# Mutating a nanobody against TsaE

The target is the bacterial tRNA threonylcarbamoyladenosine biosynthesis protein TsaE.

Target sequence: MEWTSNSPDETRFLGTQLLRDFPELKVICLYGSLGSGKTCFVKGIGEALGIEAGLIKSPTFTHLFEYQTKVRILYHFDFYRQEELGSFDWDWWNELLGRDNDLLVVEWADRIFSYLPENRLDVRFISGKNQERKLEFKFLP

Starting nanobody, numbered sequentially: QVQLQESGGGLVQAGGSLRLSCAASGSSISIDNVGWYRQAPGKQREFVAISNGGTAAYAGSVKGRFTISRDNAKNTVYLQMNSLEPEDTAVYYCNVLRRLEQYWGQGTQVTVSA

Every effect reported here rests on how a structure prediction model scores the interface, so structures and outcomes alike are computed, not measured.

## 1. What does N33L + Q102N do?

Prediction: The pair scores above the starting design and becomes the template for further mutations. In CDR1, L33 gives up asparagine's hydrogen bond to the backbone of target F13 but still rests against F13 and Q17. In CDR3, N102 keeps the contact with target W3. Leucine plausibly suits the aromatic F13 better, though neither mutation is tested alone.

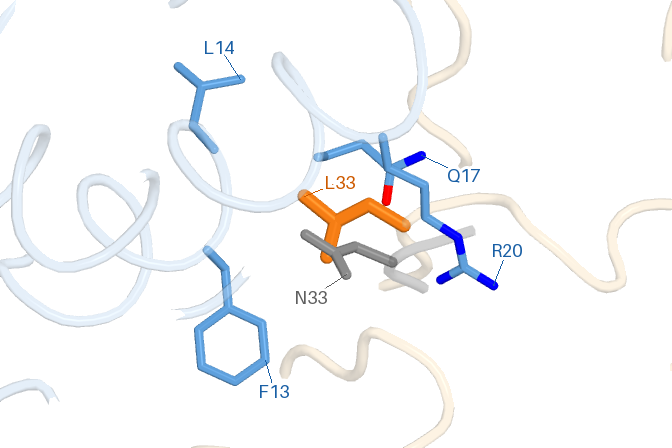
N33L near target F13, L14, Q17 and R20, with the old side chain gray, the new one orange and target residues blue. Dashes in these pictures mark polar contacts in a single prediction; the description keeps to bonds found in a majority of the models.

## 2. How does N95E fare?

Prediction: It is expected to hurt, so the template stays. This CDR3 position only grazes target W3 with either side chain, and the contacts do not explain the loss.

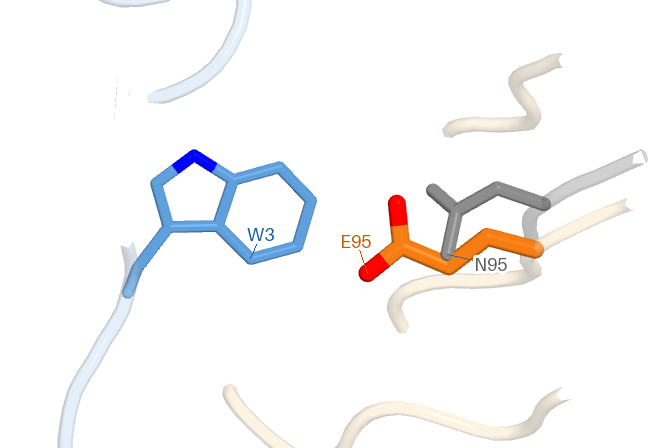
N95E beside target W3.

## 3. What happens with L97R?

Prediction: L97R is predicted to bind better and joins the template. Where this CDR3 leucine touched only target W3, arginine lies against W3 and L14, hydrogen bonds to the T4 backbone and forms a salt bridge with E10. Its long stem seems to cover the nonpolar surface while its charged tip reaches polar partners.

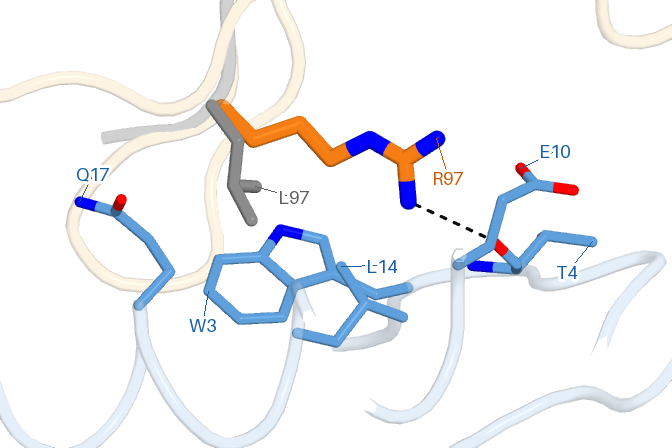
L97R among target W3, T4, E10 and L14.

## 4. What is the effect of D32L?

Prediction: It scores far below the template and is dropped. Both side chains merely brush target Q17 from CDR1. Elsewhere, binder E101 and N102 lose hydrogen bonds to target W3 and E2, but the local contacts do not show why.

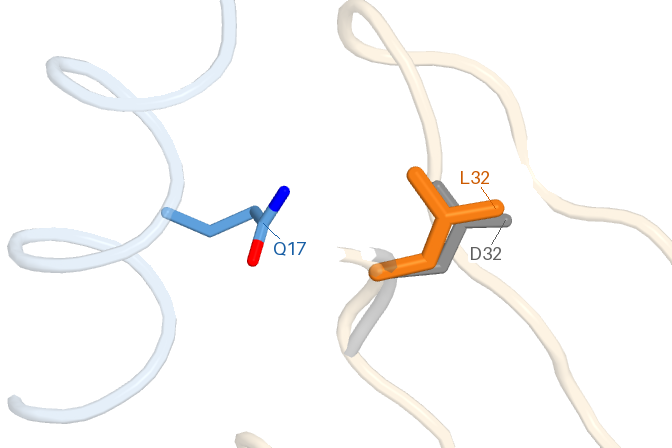
D32L beside target Q17.

## 5. How does L33N + R97F compare?

Prediction: The pair is predicted to bind far worse and is set aside. Binder N33 regains its hydrogen bond to the target F13 backbone but loses touch with L14. Binder F97 meets target W3, L14 and F137, yet cannot make arginine's polar links to T4 and E10. Either loss could contribute.

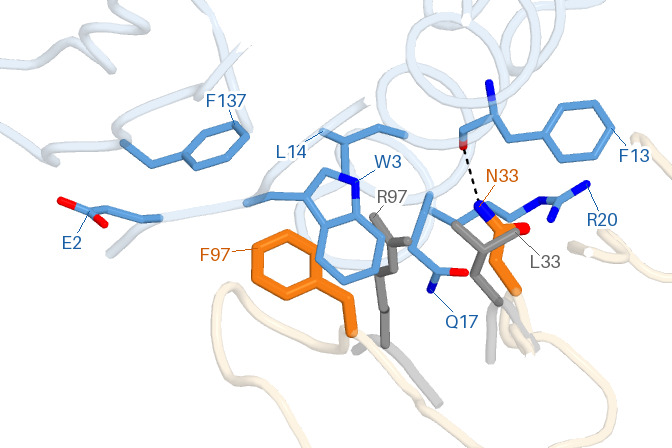
L33N + R97F with target W3, F13, L14, Q17 and F137.

## 6. What about L33F + N52Y?

Prediction: This variant underperforms badly in silico and is discarded. In the template, binder L33 and the CDR2 residue N52 both lean on target F13. Two aromatic rings may crowd that spot, but the variant cannot be placed reliably, so its contacts are unknown.

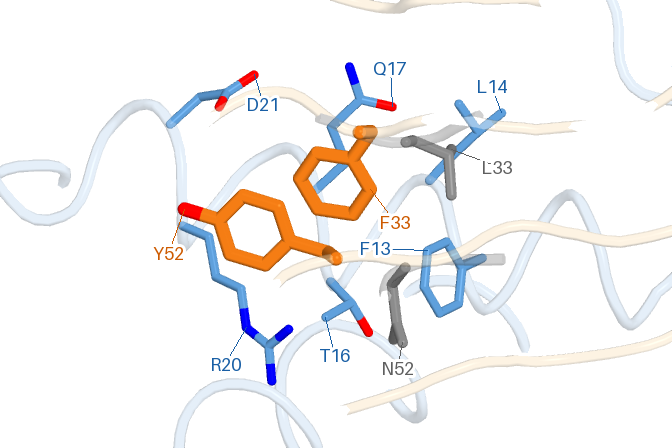
L33F + N52Y near target F13, T16, Q17 and R20.

## 7. Where does R97T + E101V land?

Prediction: It outperforms the template in silico, and both mutations carry forward. Binder T97 gives up arginine's contacts with target T4, E10 and L14, but stays against W3 and hydrogen bonds to it. Nearby in CDR3, V101 loses a backbone hydrogen bond to target W3 and makes no lasting contact, while binder N52 gains a hydrogen bond to target T16. The salt bridge thus appears dispensable, though the credit cannot be divided between the mutations.

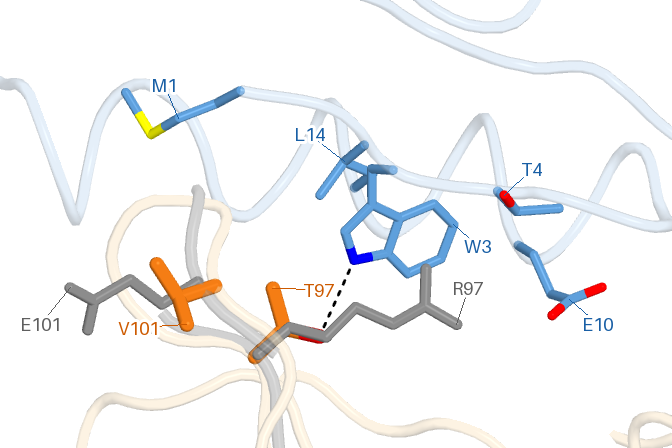
R97T + E101V with target M1, W3, T4, E10 and L14.

## 8. What does I50L + N52W do?

Prediction: The pair is expected to hurt severely, and the template stands. Both original CDR2 residues touch target F13, and binder N52 also hydrogen bonds to target T16. No dependable arrangement emerges for the variant. A bulky ring at 52 is a suspect, as in step 6, but is never tested alone.

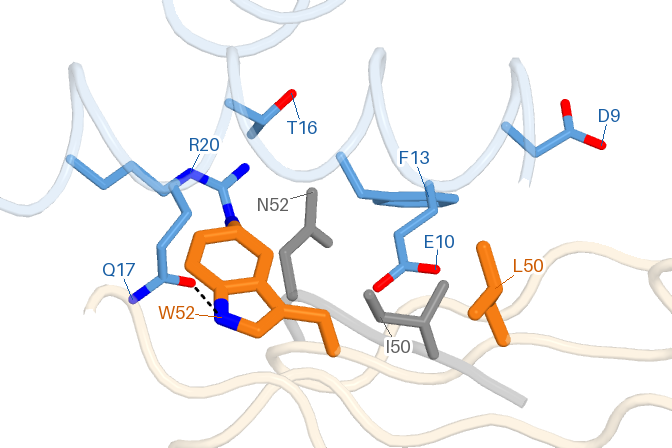
I50L + N52W near target E10, F13, T16 and R20.

## 9. How does A57Y + T97V fare?

Prediction: It scores far below the template and is not kept. The modelled placement is too uncertain to read contacts from. Tyrosine may not fit where CDR2's small A57 meets target D9 and F13, and valine lacks the hydroxyl that threonine can offer target W3.

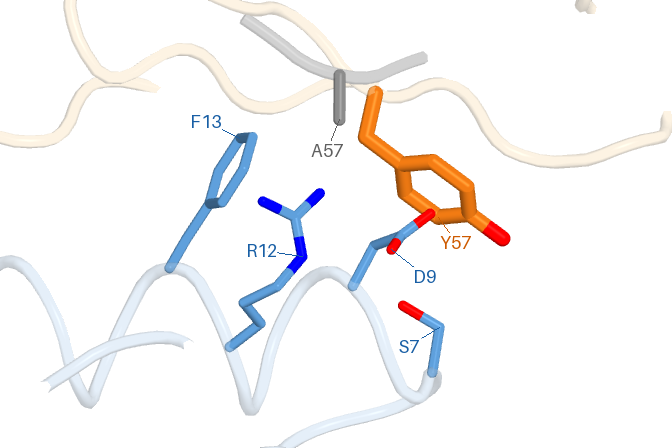
A57Y near target S7, D9, R12 and F13.

## 10. What follows from L33A + L100F?

Prediction: The variant is predicted to bind much worse, so both leucines stay. Binder A33 still touches target F13 and Q17 but no longer reaches L14. In CDR3, F100 stays among target M1, F22, F137 and F139 while trading L14 for W3. Uncovering the nonpolar L14 from both sides may be the cost.

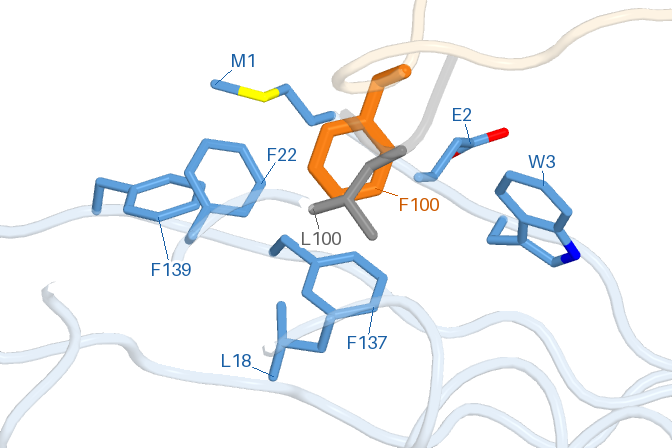
L100F among target M1, W3, F22, F137 and F139.

## 11. What is the effect of D32Y?

Prediction: It scores about level with the template, which is retained. Tyrosine removes a negative charge close to target D21 but only skims Q17 and R20. That repulsion seems to matter little, and losing aspartate is probably not enough to explain step 4.

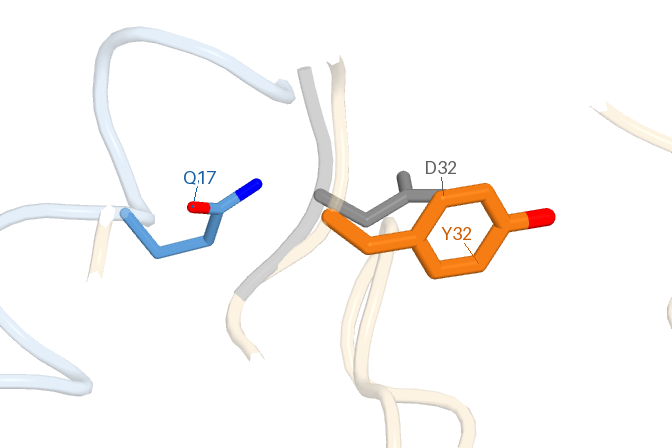
D32Y beside target Q17.

## 12. What happens with I50P?

Prediction: I50P underperforms by a wide margin in silico and is dropped. Proline keeps the contact with target F13 and adds E10, but binder N52 loses its hydrogen bond to target T16, and binder L33 slips off target L14. Proline restricts the backbone and lacks an amide hydrogen, so it may distort the strand leading into CDR2.

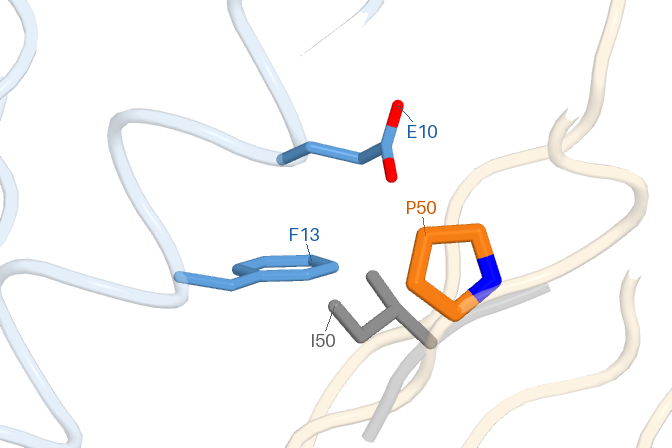
I50P beside target E10 and F13.

## 13. How does L33W compare?

Prediction: Tryptophan is expected to hurt greatly, so leucine remains. Binder L33 fits against target F13, L14 and Q17, whereas the variant finds no trustworthy position on the target. This single mutation suggests a size limit, consistent with step 6.

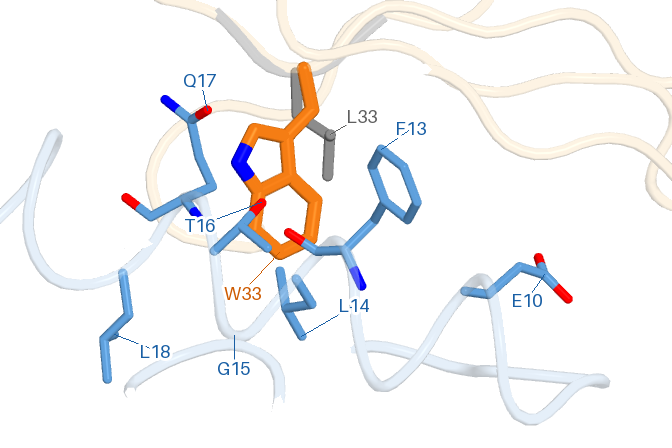
L33W laid onto the earlier design's pose, near target F13, L14 and Q17.

## 14. What about Y58W?

Prediction: It is predicted to bind about as well as the template and is not adopted. Either ring at this CDR2 position only brushes target D9, which probably leaves little to gain or lose.

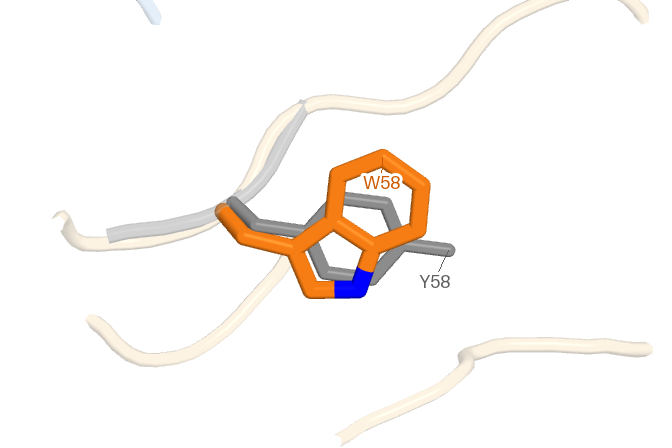
Y58W, with no target residue close enough to draw.

## 15. Where does I31Y + A57L land?

Prediction: The pair scores far below the template and is discarded. In CDR1, Y31 keeps a backbone hydrogen bond to target Q17 but loses the one to R20. Binder L57 still meets target D9 and F13, while binder Y37 and N52 lose hydrogen bonds to target E10 and T16. Extra bulk at 57 may shift the nanobody, which would fit step 9, though both steps include another mutation.

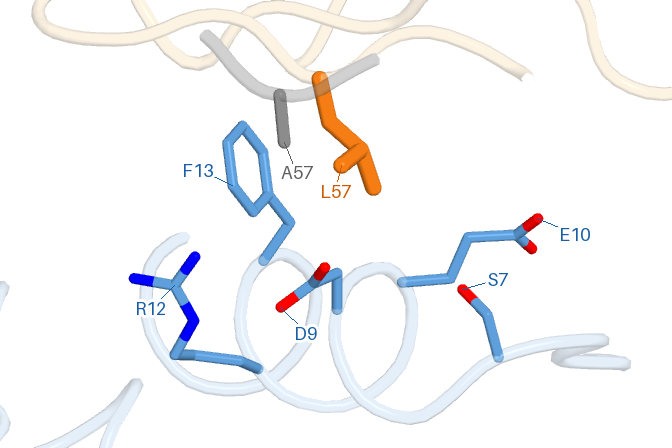
A57L near target D9, E10, R12 and F13.

## 16. What does N52V + R99H do?

Prediction: It is predicted to bind worse, leaving the template unchanged. Binder V52 touches target F13, T16 and R20 without asparagine's hydrogen bonds to the latter two. In CDR3, H99 stays against target D21 and F22 but loses arginine's hydrogen bond to the D21 backbone. Packing apparently does not make up for these polar links.

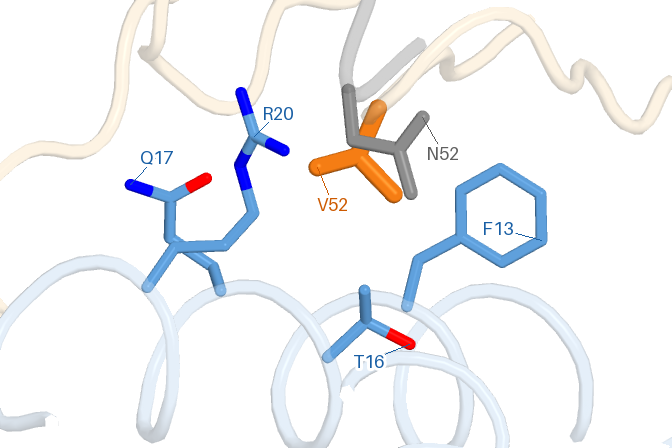
N52V near target F13, T16, Q17 and R20.

## 17. How does A56M + R99V fare?

Prediction: It underperforms heavily in silico and is not kept. CDR2 position 56 hardly reaches target F13 before or after. Binder V99, like histidine, remains against target D21 and F22 but lacks the hydrogen bond to the D21 backbone. That shared loss hints at a role for arginine, without clearly explaining so large a drop.

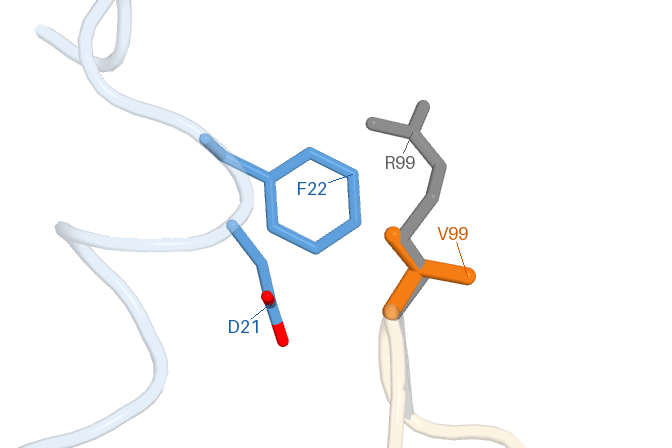
R99V beside target D21 and F22.

## The best design

The final template carries N33L + L97T + E101V + Q102N, accumulated through steps 1, 3 and 7. It is predicted to bind far better than the starting nanobody, and its interface is modelled with confidence.

Final sequence: QVQLQESGGGLVQAGGSLRLSCAASGSSISIDLVGWYRQAPGKQREFVAISNGGTAAYAGSVKGRFTISRDNAKNTVYLQMNSLEPEDTAVYYCNVTRRLVNYWGQGTQVTVSA

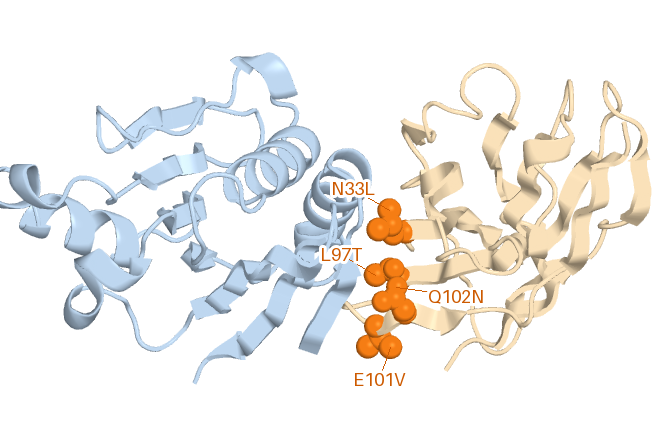
The final complex, with the target pale blue, the binder pale orange and side chains that differ from the start as orange spheres.

## What TsaE wants from a binder

Around the target helix bearing F13, the predictions favor side chains of modest size: leucine at binder position 33, isoleucine at 50, alanine at 57 and a hydrogen-bonding asparagine at 52. The binder's framework residues Y37 and F47 meet target E10, though neither is varied.

In CDR3, they favor a small polar threonine at 97, which joins N102 in hydrogen bonding to target W3. Binder L100 covers the nonpolar patch of target M1, L14, F22, F137 and F139, while binder R99 reaches the backbone of target D21. Most of these preferences come from paired mutations and remain tentative.

The predictions argue against tryptophan at binder position 33, proline at 50, leucine at 32 and glutamate at 95. With less certainty, they also discourage enlarging positions 52 and 57 or replacing the arginine at 99.